Engineer: The target is an acyl carrier protein from Actinomycetes: MNTPWDSRFEALVMRHVELGRDGGLRPDDDLLSHGLDSIAIVELVVSLEETYGIEIPDERLSQQSFTTPGVLWSVVSGLLRPETSREGVA

The starting binder is a nanobody: QVQLVESGGGLVQAGGSLRLSCAASGFVSSIYVMAWFRRAPGKEREFVAAIVTTFDITNYTDSVKGRFTISRDHAKNTVSLQMNSLRPEDTAVYYCAALAVRRVGGRKILIDYWGQGTRVTVSA

Structure prediction before any mutation:
């Protein structure tokens, strides 16, 4: 399991595609040909935003963003905030 | 007041063409998807076609692939359905739908909106 993403990203994407094989999600899988339709795209975007606590600007999304998991993850990961605690507790 | 208004329905001979249009107004949030559904007499409403409004991603139900084309006018908030090679089985009321996002308490909630429908009759 040498992917750039965690299991949450994989689970969300896999809910919306049928790859027809075992082995999990690969960075170069063709998502659009495996069930990622217009409704699934919107559901996936909303789910990713909720799961990672991000808001994805429309200009960061394009048809290319959903071609493969690798490209989609680069959009999501580019918006992640560093894990910073407000260190005034403990 | 959110409105989806369909137009372009009518009576057409089998093999003919029609173009449906849907105008969206009154939305305060982003519309993510615009779609067409249809309800034939005695049947349940079924999906026909959808387009993601910020991208050129479209999808269609199998029975209309190659015959119907959904498109959006980026300068206007409208979506169209070009229907070619029409068959009697395409006879239905066609509904425009929109999937929009509304923020409630910092969360995005997907809300669907529907037009009143436009009637398409394809005669044998």

What is the site like?

Analyst: It is mostly helical. The target offers hydrophobic side chains, including Ile41, Val42, Val46, Leu61 and Phe66, along with polar Ser38 and the acidic Asp37, Glu43, Glu49, Glu50, Glu55 and Asp58. Every structure and binding outcome here is computed, and none is measured. Numbering runs sequentially along each chain, without an antibody scheme. Each round is compared with the reference, the best design so far.

Engineer: The first replacement is D56L, in the binder's CDR2. How does it fare?

Analyst: Predicted binding is reduced. An acidic side chain becomes hydrophobic, but neither this variant nor the start can be placed reliably on the target, so contacts offer no explanation. Asp56 stays.

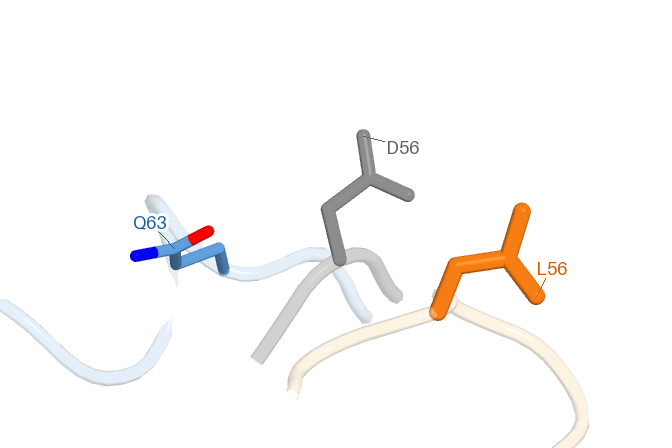
D56L near target Gln63, with the old side chain in gray, the new one in orange and target residues in blue. These views use one predicted model apiece and draw its polar contacts as dashes; some don't hold up in repeat predictions, and the text doesn't count them.

Engineer: What about F55I, next door?

Analyst: It comes out ahead in the prediction and becomes the reference. With Phe55 the binding geometry is uncertain, whereas Ile55 settles against target Leu61, Ser62 and Phe66. A compact, branched side chain may fit this largely hydrophobic patch better than an aromatic ring.

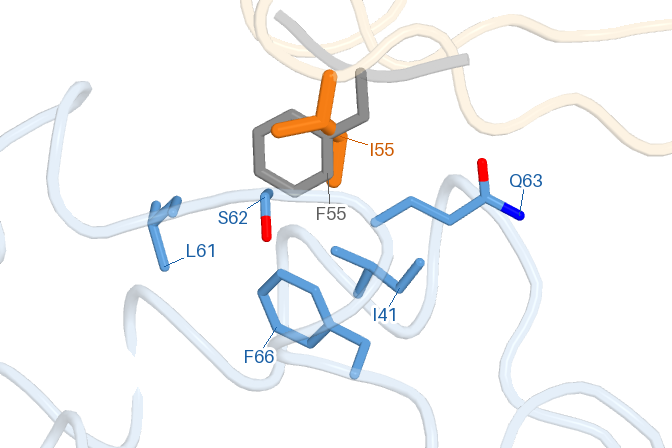
F55I with target Ile41, Leu61, Ser62, Gln63 and Phe66.

Engineer: What does R103K do in CDR3?

Analyst: Predicted binding is essentially unchanged. Lysine forms a salt bridge with target Glu55 just as arginine does, suggesting that either positive group serves. Binder Lys108 loses its own bridge to Glu55 at no evident cost. The reference keeps Arg103.

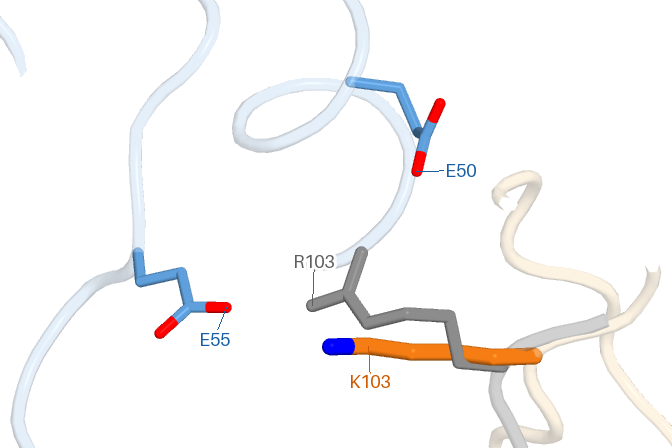
R103K with target Glu50 and Glu55.

Engineer: And I55T, back in CDR2?

Analyst: That replacement is predicted to be deleterious, so Ile55 stays. Threonine still meets target Leu61, Ser62 and Phe66. Elsewhere, binder Ile57 gains contact with target Leu32 and Phe66, and binder Leu99 takes over from Leu110 against target Val42. Threonine branches like isoleucine but is smaller and carries a hydroxyl, which probably suits the nonpolar patch less well.

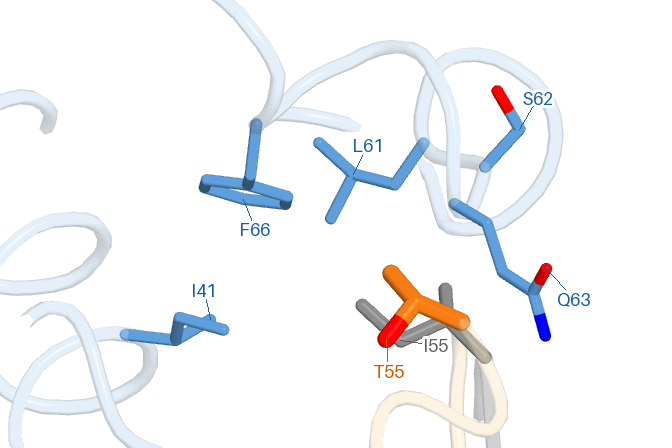
I55T with target Ile41, Leu61, Ser62, Gln63 and Phe66.

Engineer: How does L110H, in CDR3, compare?

Analyst: It ranks lower and is set aside. Leu110 rests against target Val42 and Glu43, while histidine makes a hydrogen bond to Glu43 instead. Binder Ile57 picks up target Phe66, and binder Val101 reaches target Val42 and Val46. However, the salt bridges from binder Arg103 to target Glu55 and from binder Lys108 to target Glu49 and Glu55 disappear. The gains apparently fail to repay the lost leucine contacts and charge pairing.

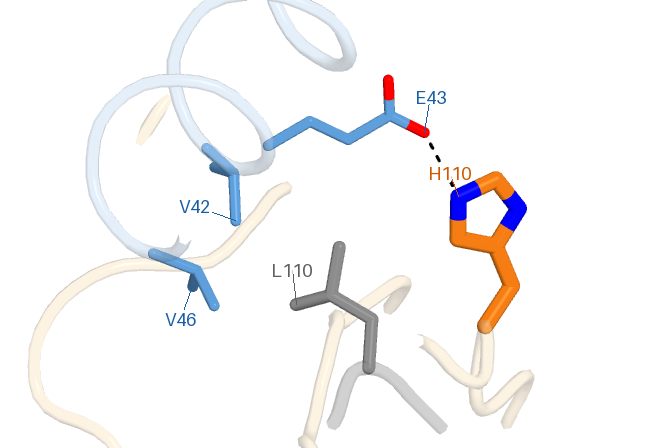
L110H with target Val42, Glu43 and Val46.

Engineer: What happens with I55Y?

Analyst: Predicted binding is sharply reduced. Isoleucine's seat on target Leu61, Ser62 and Phe66 gives way to a complex that cannot be modelled with confidence. Together with the phenylalanine result, this suggests that aromatic rings are too bulky here. Ile55 is retained.

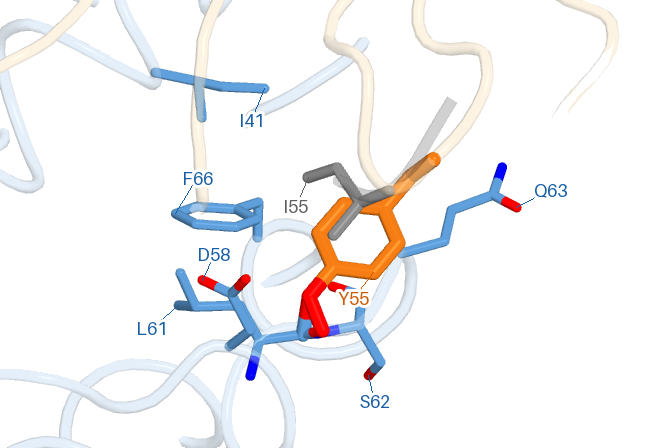
I55Y with target Ile41, Asp58, Leu61, Ser62, Gln63 and Phe66.

Engineer: How does the round with R107K, in CDR3, go?

Analyst: It is predicted to be neutral. Either side chain only grazes target Glu50, and the charge is preserved, which may be why the exchange matters little. The bridge from binder Lys108 to target Glu55 drops out again. Arg107 remains.

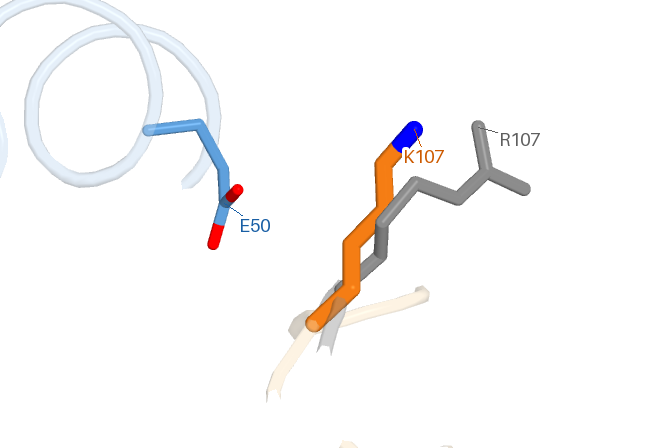
R107K with target Glu50.

Engineer: And T58N, in CDR2?

Analyst: It ranks about level with the reference, which keeps Thr58. Both small polar residues make only marginal contact with target Ser38, so this position seems peripheral. Binder Ile57 gains target Phe66 and binder Lys108 loses its bridge to target Glu55, with no clear net effect.

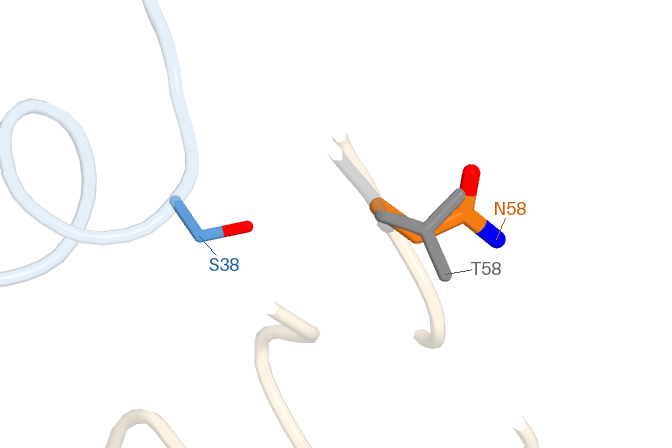
T58N with target Ser38.

Engineer: What about its neighbour, with N59V?

Analyst: That comes out far behind in the prediction. Asn59 lies against target Asp37 and hydrogen-bonds to both the backbone and the side chain of target Ser38. Valine's side chain cannot make those bonds, a plausible reason why the variant has no dependable placement. Asn59 stays.

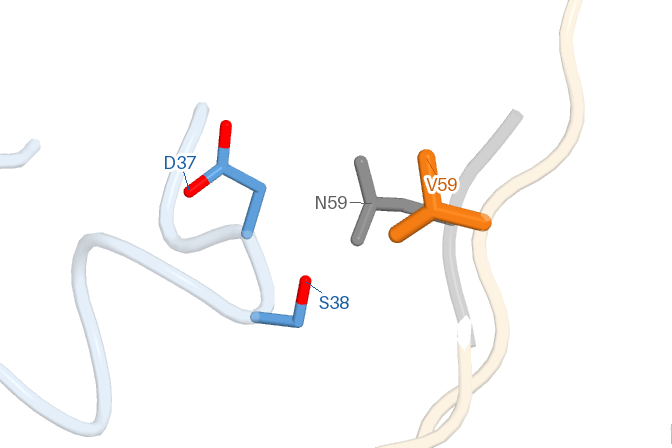
N59V with target Asp37 and Ser38.

Engineer: Where does L110Q land?

Analyst: It ranks lower, so Leu110 is kept. Leucine contacts target Val42 and Glu43, but with glutamine the arrangement is too uncertain to describe. As with histidine, a polar group seems a poor substitute for leucine's nonpolar surface.

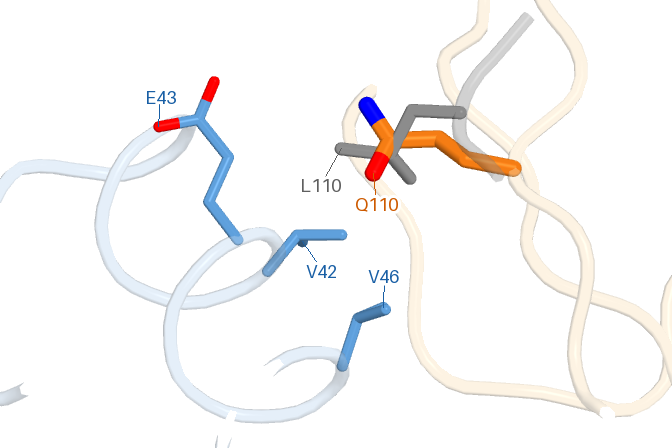
L110Q with target Val42, Glu43 and Val46.

Engineer: What does N59R do?

Analyst: It is predicted to be strongly deleterious and is dropped. Arginine could in principle pair with target Asp37, yet no trustworthy binding geometry emerges. Its long side chain probably cannot reproduce the close hydrogen bonds that asparagine makes to target Ser38.

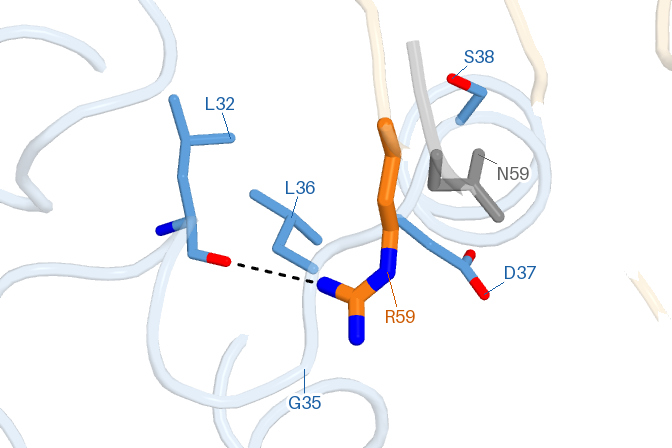
N59R with target Leu32, Gly35, Leu36, Asp37 and Ser38.

Engineer: How about I55L?

Analyst: Predicted binding is reduced, and Ile55 stays. Leucine keeps the contacts with target Leu61 and Phe66 but loses Ser62. These side chains are isomers that branch at different carbons, so the patch appears to select for shape as well as hydrophobicity.

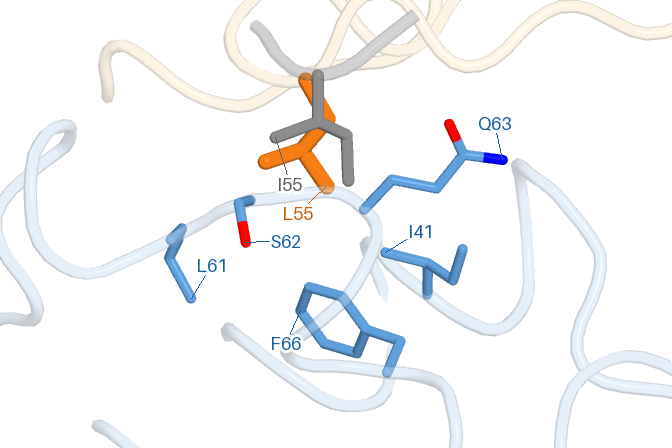
I55L with target Ile41, Leu61, Ser62, Gln63 and Phe66.

Engineer: And I55M?

Analyst: Methionine comes out behind in the prediction and is not adopted. Where isoleucine nestles against target Leu61, Ser62 and Phe66, this variant has no well-defined position. A flexible, unbranched chain may fill that space less snugly.

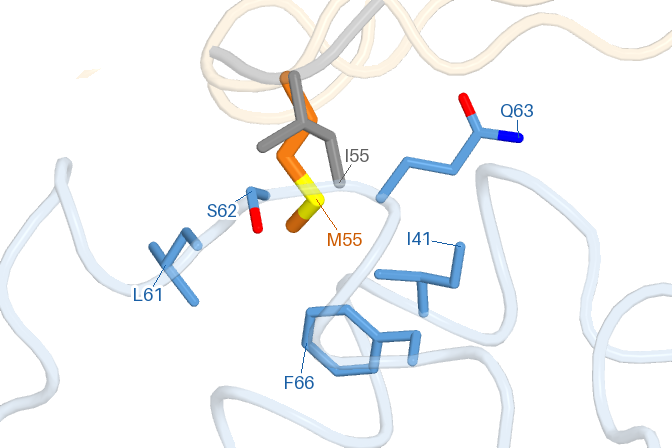
I55M with target Ile41, Leu61, Ser62, Gln63 and Phe66.

Engineer: What follows from K108I, in CDR3?

Analyst: The design ranks lower. Lys108 forms salt bridges with target Glu49 and Glu55, whereas isoleucine leans on target Val46, as binder Val101 now does. Binder Arg103 also loses target Glu55, and binder Leu110 loses target Val42. Earlier rounds tolerate losing just the bridge from Lys108 to Glu55, so the wider loss of charge pairing is a likelier cause. Lys108 stays.

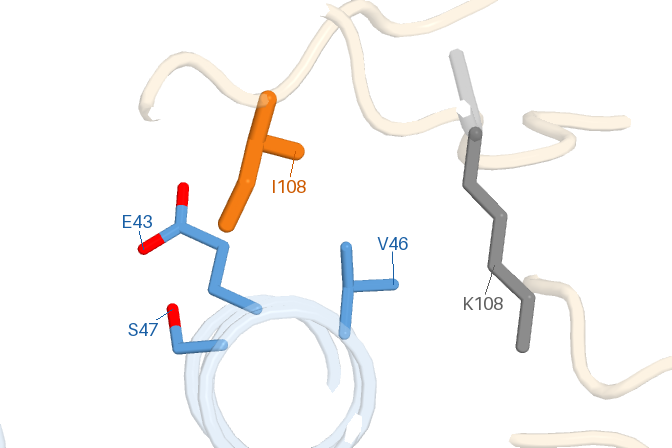
K108I, with the old binder laid onto the new pose, beside target Glu43, Val46 and Ser47.

Engineer: How does Y32R, in CDR1, fare?

Analyst: Predicted binding is greatly improved, and this becomes the reference, carrying Ile55 and Arg32. Arginine keeps tyrosine's contact with target Val42 and adds a salt bridge to target Asp58. Its aliphatic stem and charged tip plausibly suit a spot where hydrophobic and acidic residues lie together. CDR3 contacts also shift and may contribute: binder Leu99, Val101 and Lys108 come to rest against target Val42, Val46 and Glu49 respectively, while binder Leu110 leaves Val42.

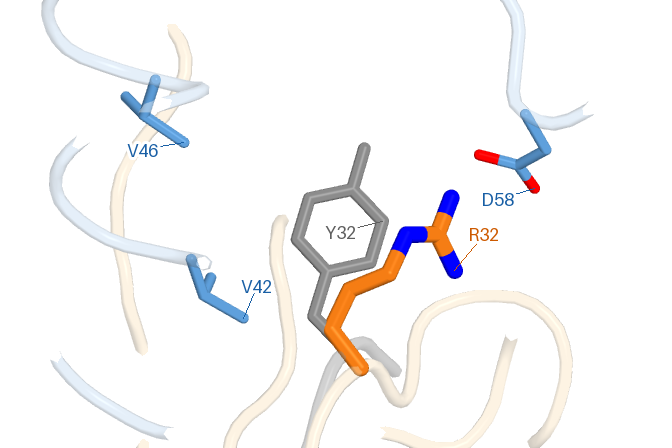
Y32R with target Val42, Val46 and Asp58.

Engineer: What does L110V do on that background?

Analyst: It is predicted to be deleterious. Leu110 now lies against target Glu43, while valine touches target Val46 instead, and binder Leu99 loses target Val42. Being nonpolar is apparently not enough, and leucine's longer reach may matter. Leu110 remains.

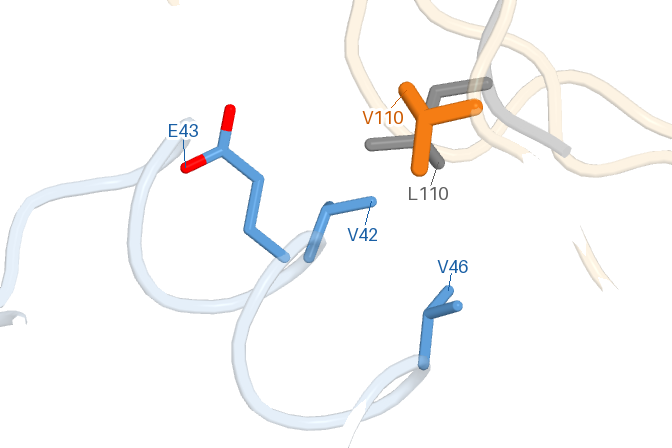
L110V with target Val42, Glu43 and Val46.

Engineer: And N59L?

Analyst: It ranks far lower, so Asn59 is kept. Leucine still sits against target Asp37 and Ser38, but asparagine's hydrogen bonds to Ser38 vanish, as does the one from the backbone of binder Ile57. Binder Val33 and Lys108 also lose packing with target Val42 and Glu49 respectively. With valine and arginine also far behind, the inference is that this position needs precise hydrogen bonding.

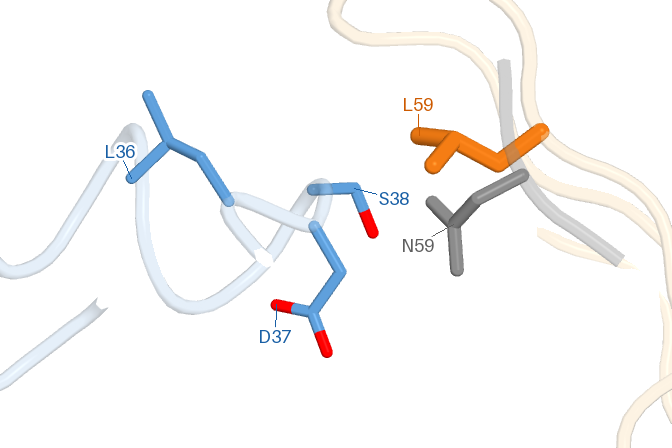
N59L with target Leu36, Asp37 and Ser38.

Engineer: What about V52N, in CDR2?

Analyst: That replacement is predicted to be beneficial and joins the reference. Valine simply touches target Ser38. Asparagine keeps that contact, with hydrogen bonds from its own backbone to the serine and from its side chain to the serine's backbone. Binder Ile55 takes over target Ile41 from binder Ile57, while binder Val33 and Lys108 lose packing with target Val42 and Glu49. Satisfying the polar groups of Ser38 more fully probably outweighs those losses.

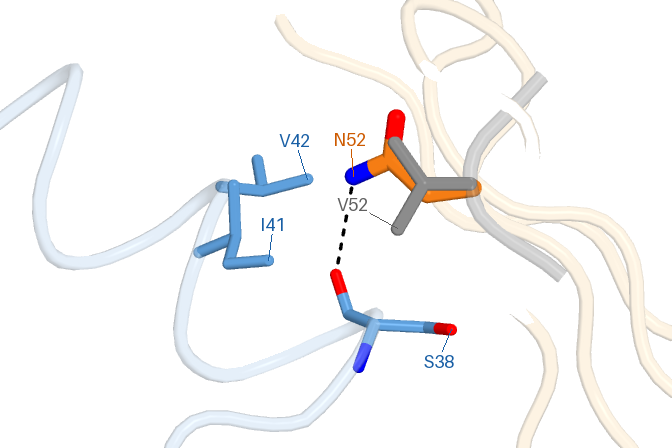
V52N with target Ser38, Ile41 and Val42.

Engineer: Which design ranks highest overall?

Analyst: The one combining Y32R, V52N and F55I, which comes out far ahead of the start and has a confidently predicted interface: QVQLVESGGGLVQAGGSLRLSCAASGFVSSIRVMAWFRRAPGKEREFVAAINTTIDITNYTDSVKGRFTISRDHAKNTVSLQMNSLRPEDTAVYYCAALAVRRVGGRKILIDYWGQGTRVTVSA

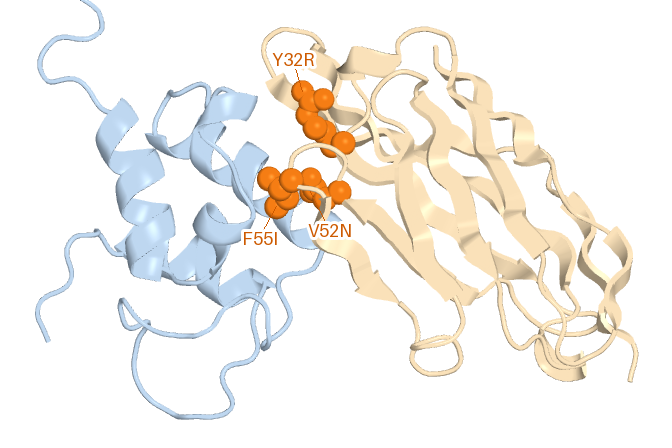
The whole final complex, with the target in pale blue, the binder in pale orange and side chains that differ from the start as orange spheres.

Engineer: So what does this target want from a binder?

Analyst: In CDR2, the predictions favor asparagines at 52 and 59 that hydrogen-bond to target Ser38, supported by the backbone of binder Ile57. At 55 they favor isoleucine, against target Ile41, Leu61 and Phe66. In CDR1 they favor arginine at 32, beside target Val42. Its bridge to target Asp58 is absent from the final model, so that bond is an uncertain explanation for its advantage.

In CDR3, they favor positive side chains facing acidic ones. Binder Arg103, Arg107 and Lys108 end up paired with target Glu55, Glu50 and Glu49 respectively, and lysine does about as well when tried at 103 or 107. Binder Leu99, Val101 and Leu110 supply nonpolar surface against target Val42, Val46 and Glu43.

The predictions most strongly disfavor tyrosine at binder position 55 and valine, leucine or arginine at 59. They also count against phenylalanine, threonine, leucine or methionine at 55, polar or shorter side chains at 110, and trading the charge at 108 for isoleucine.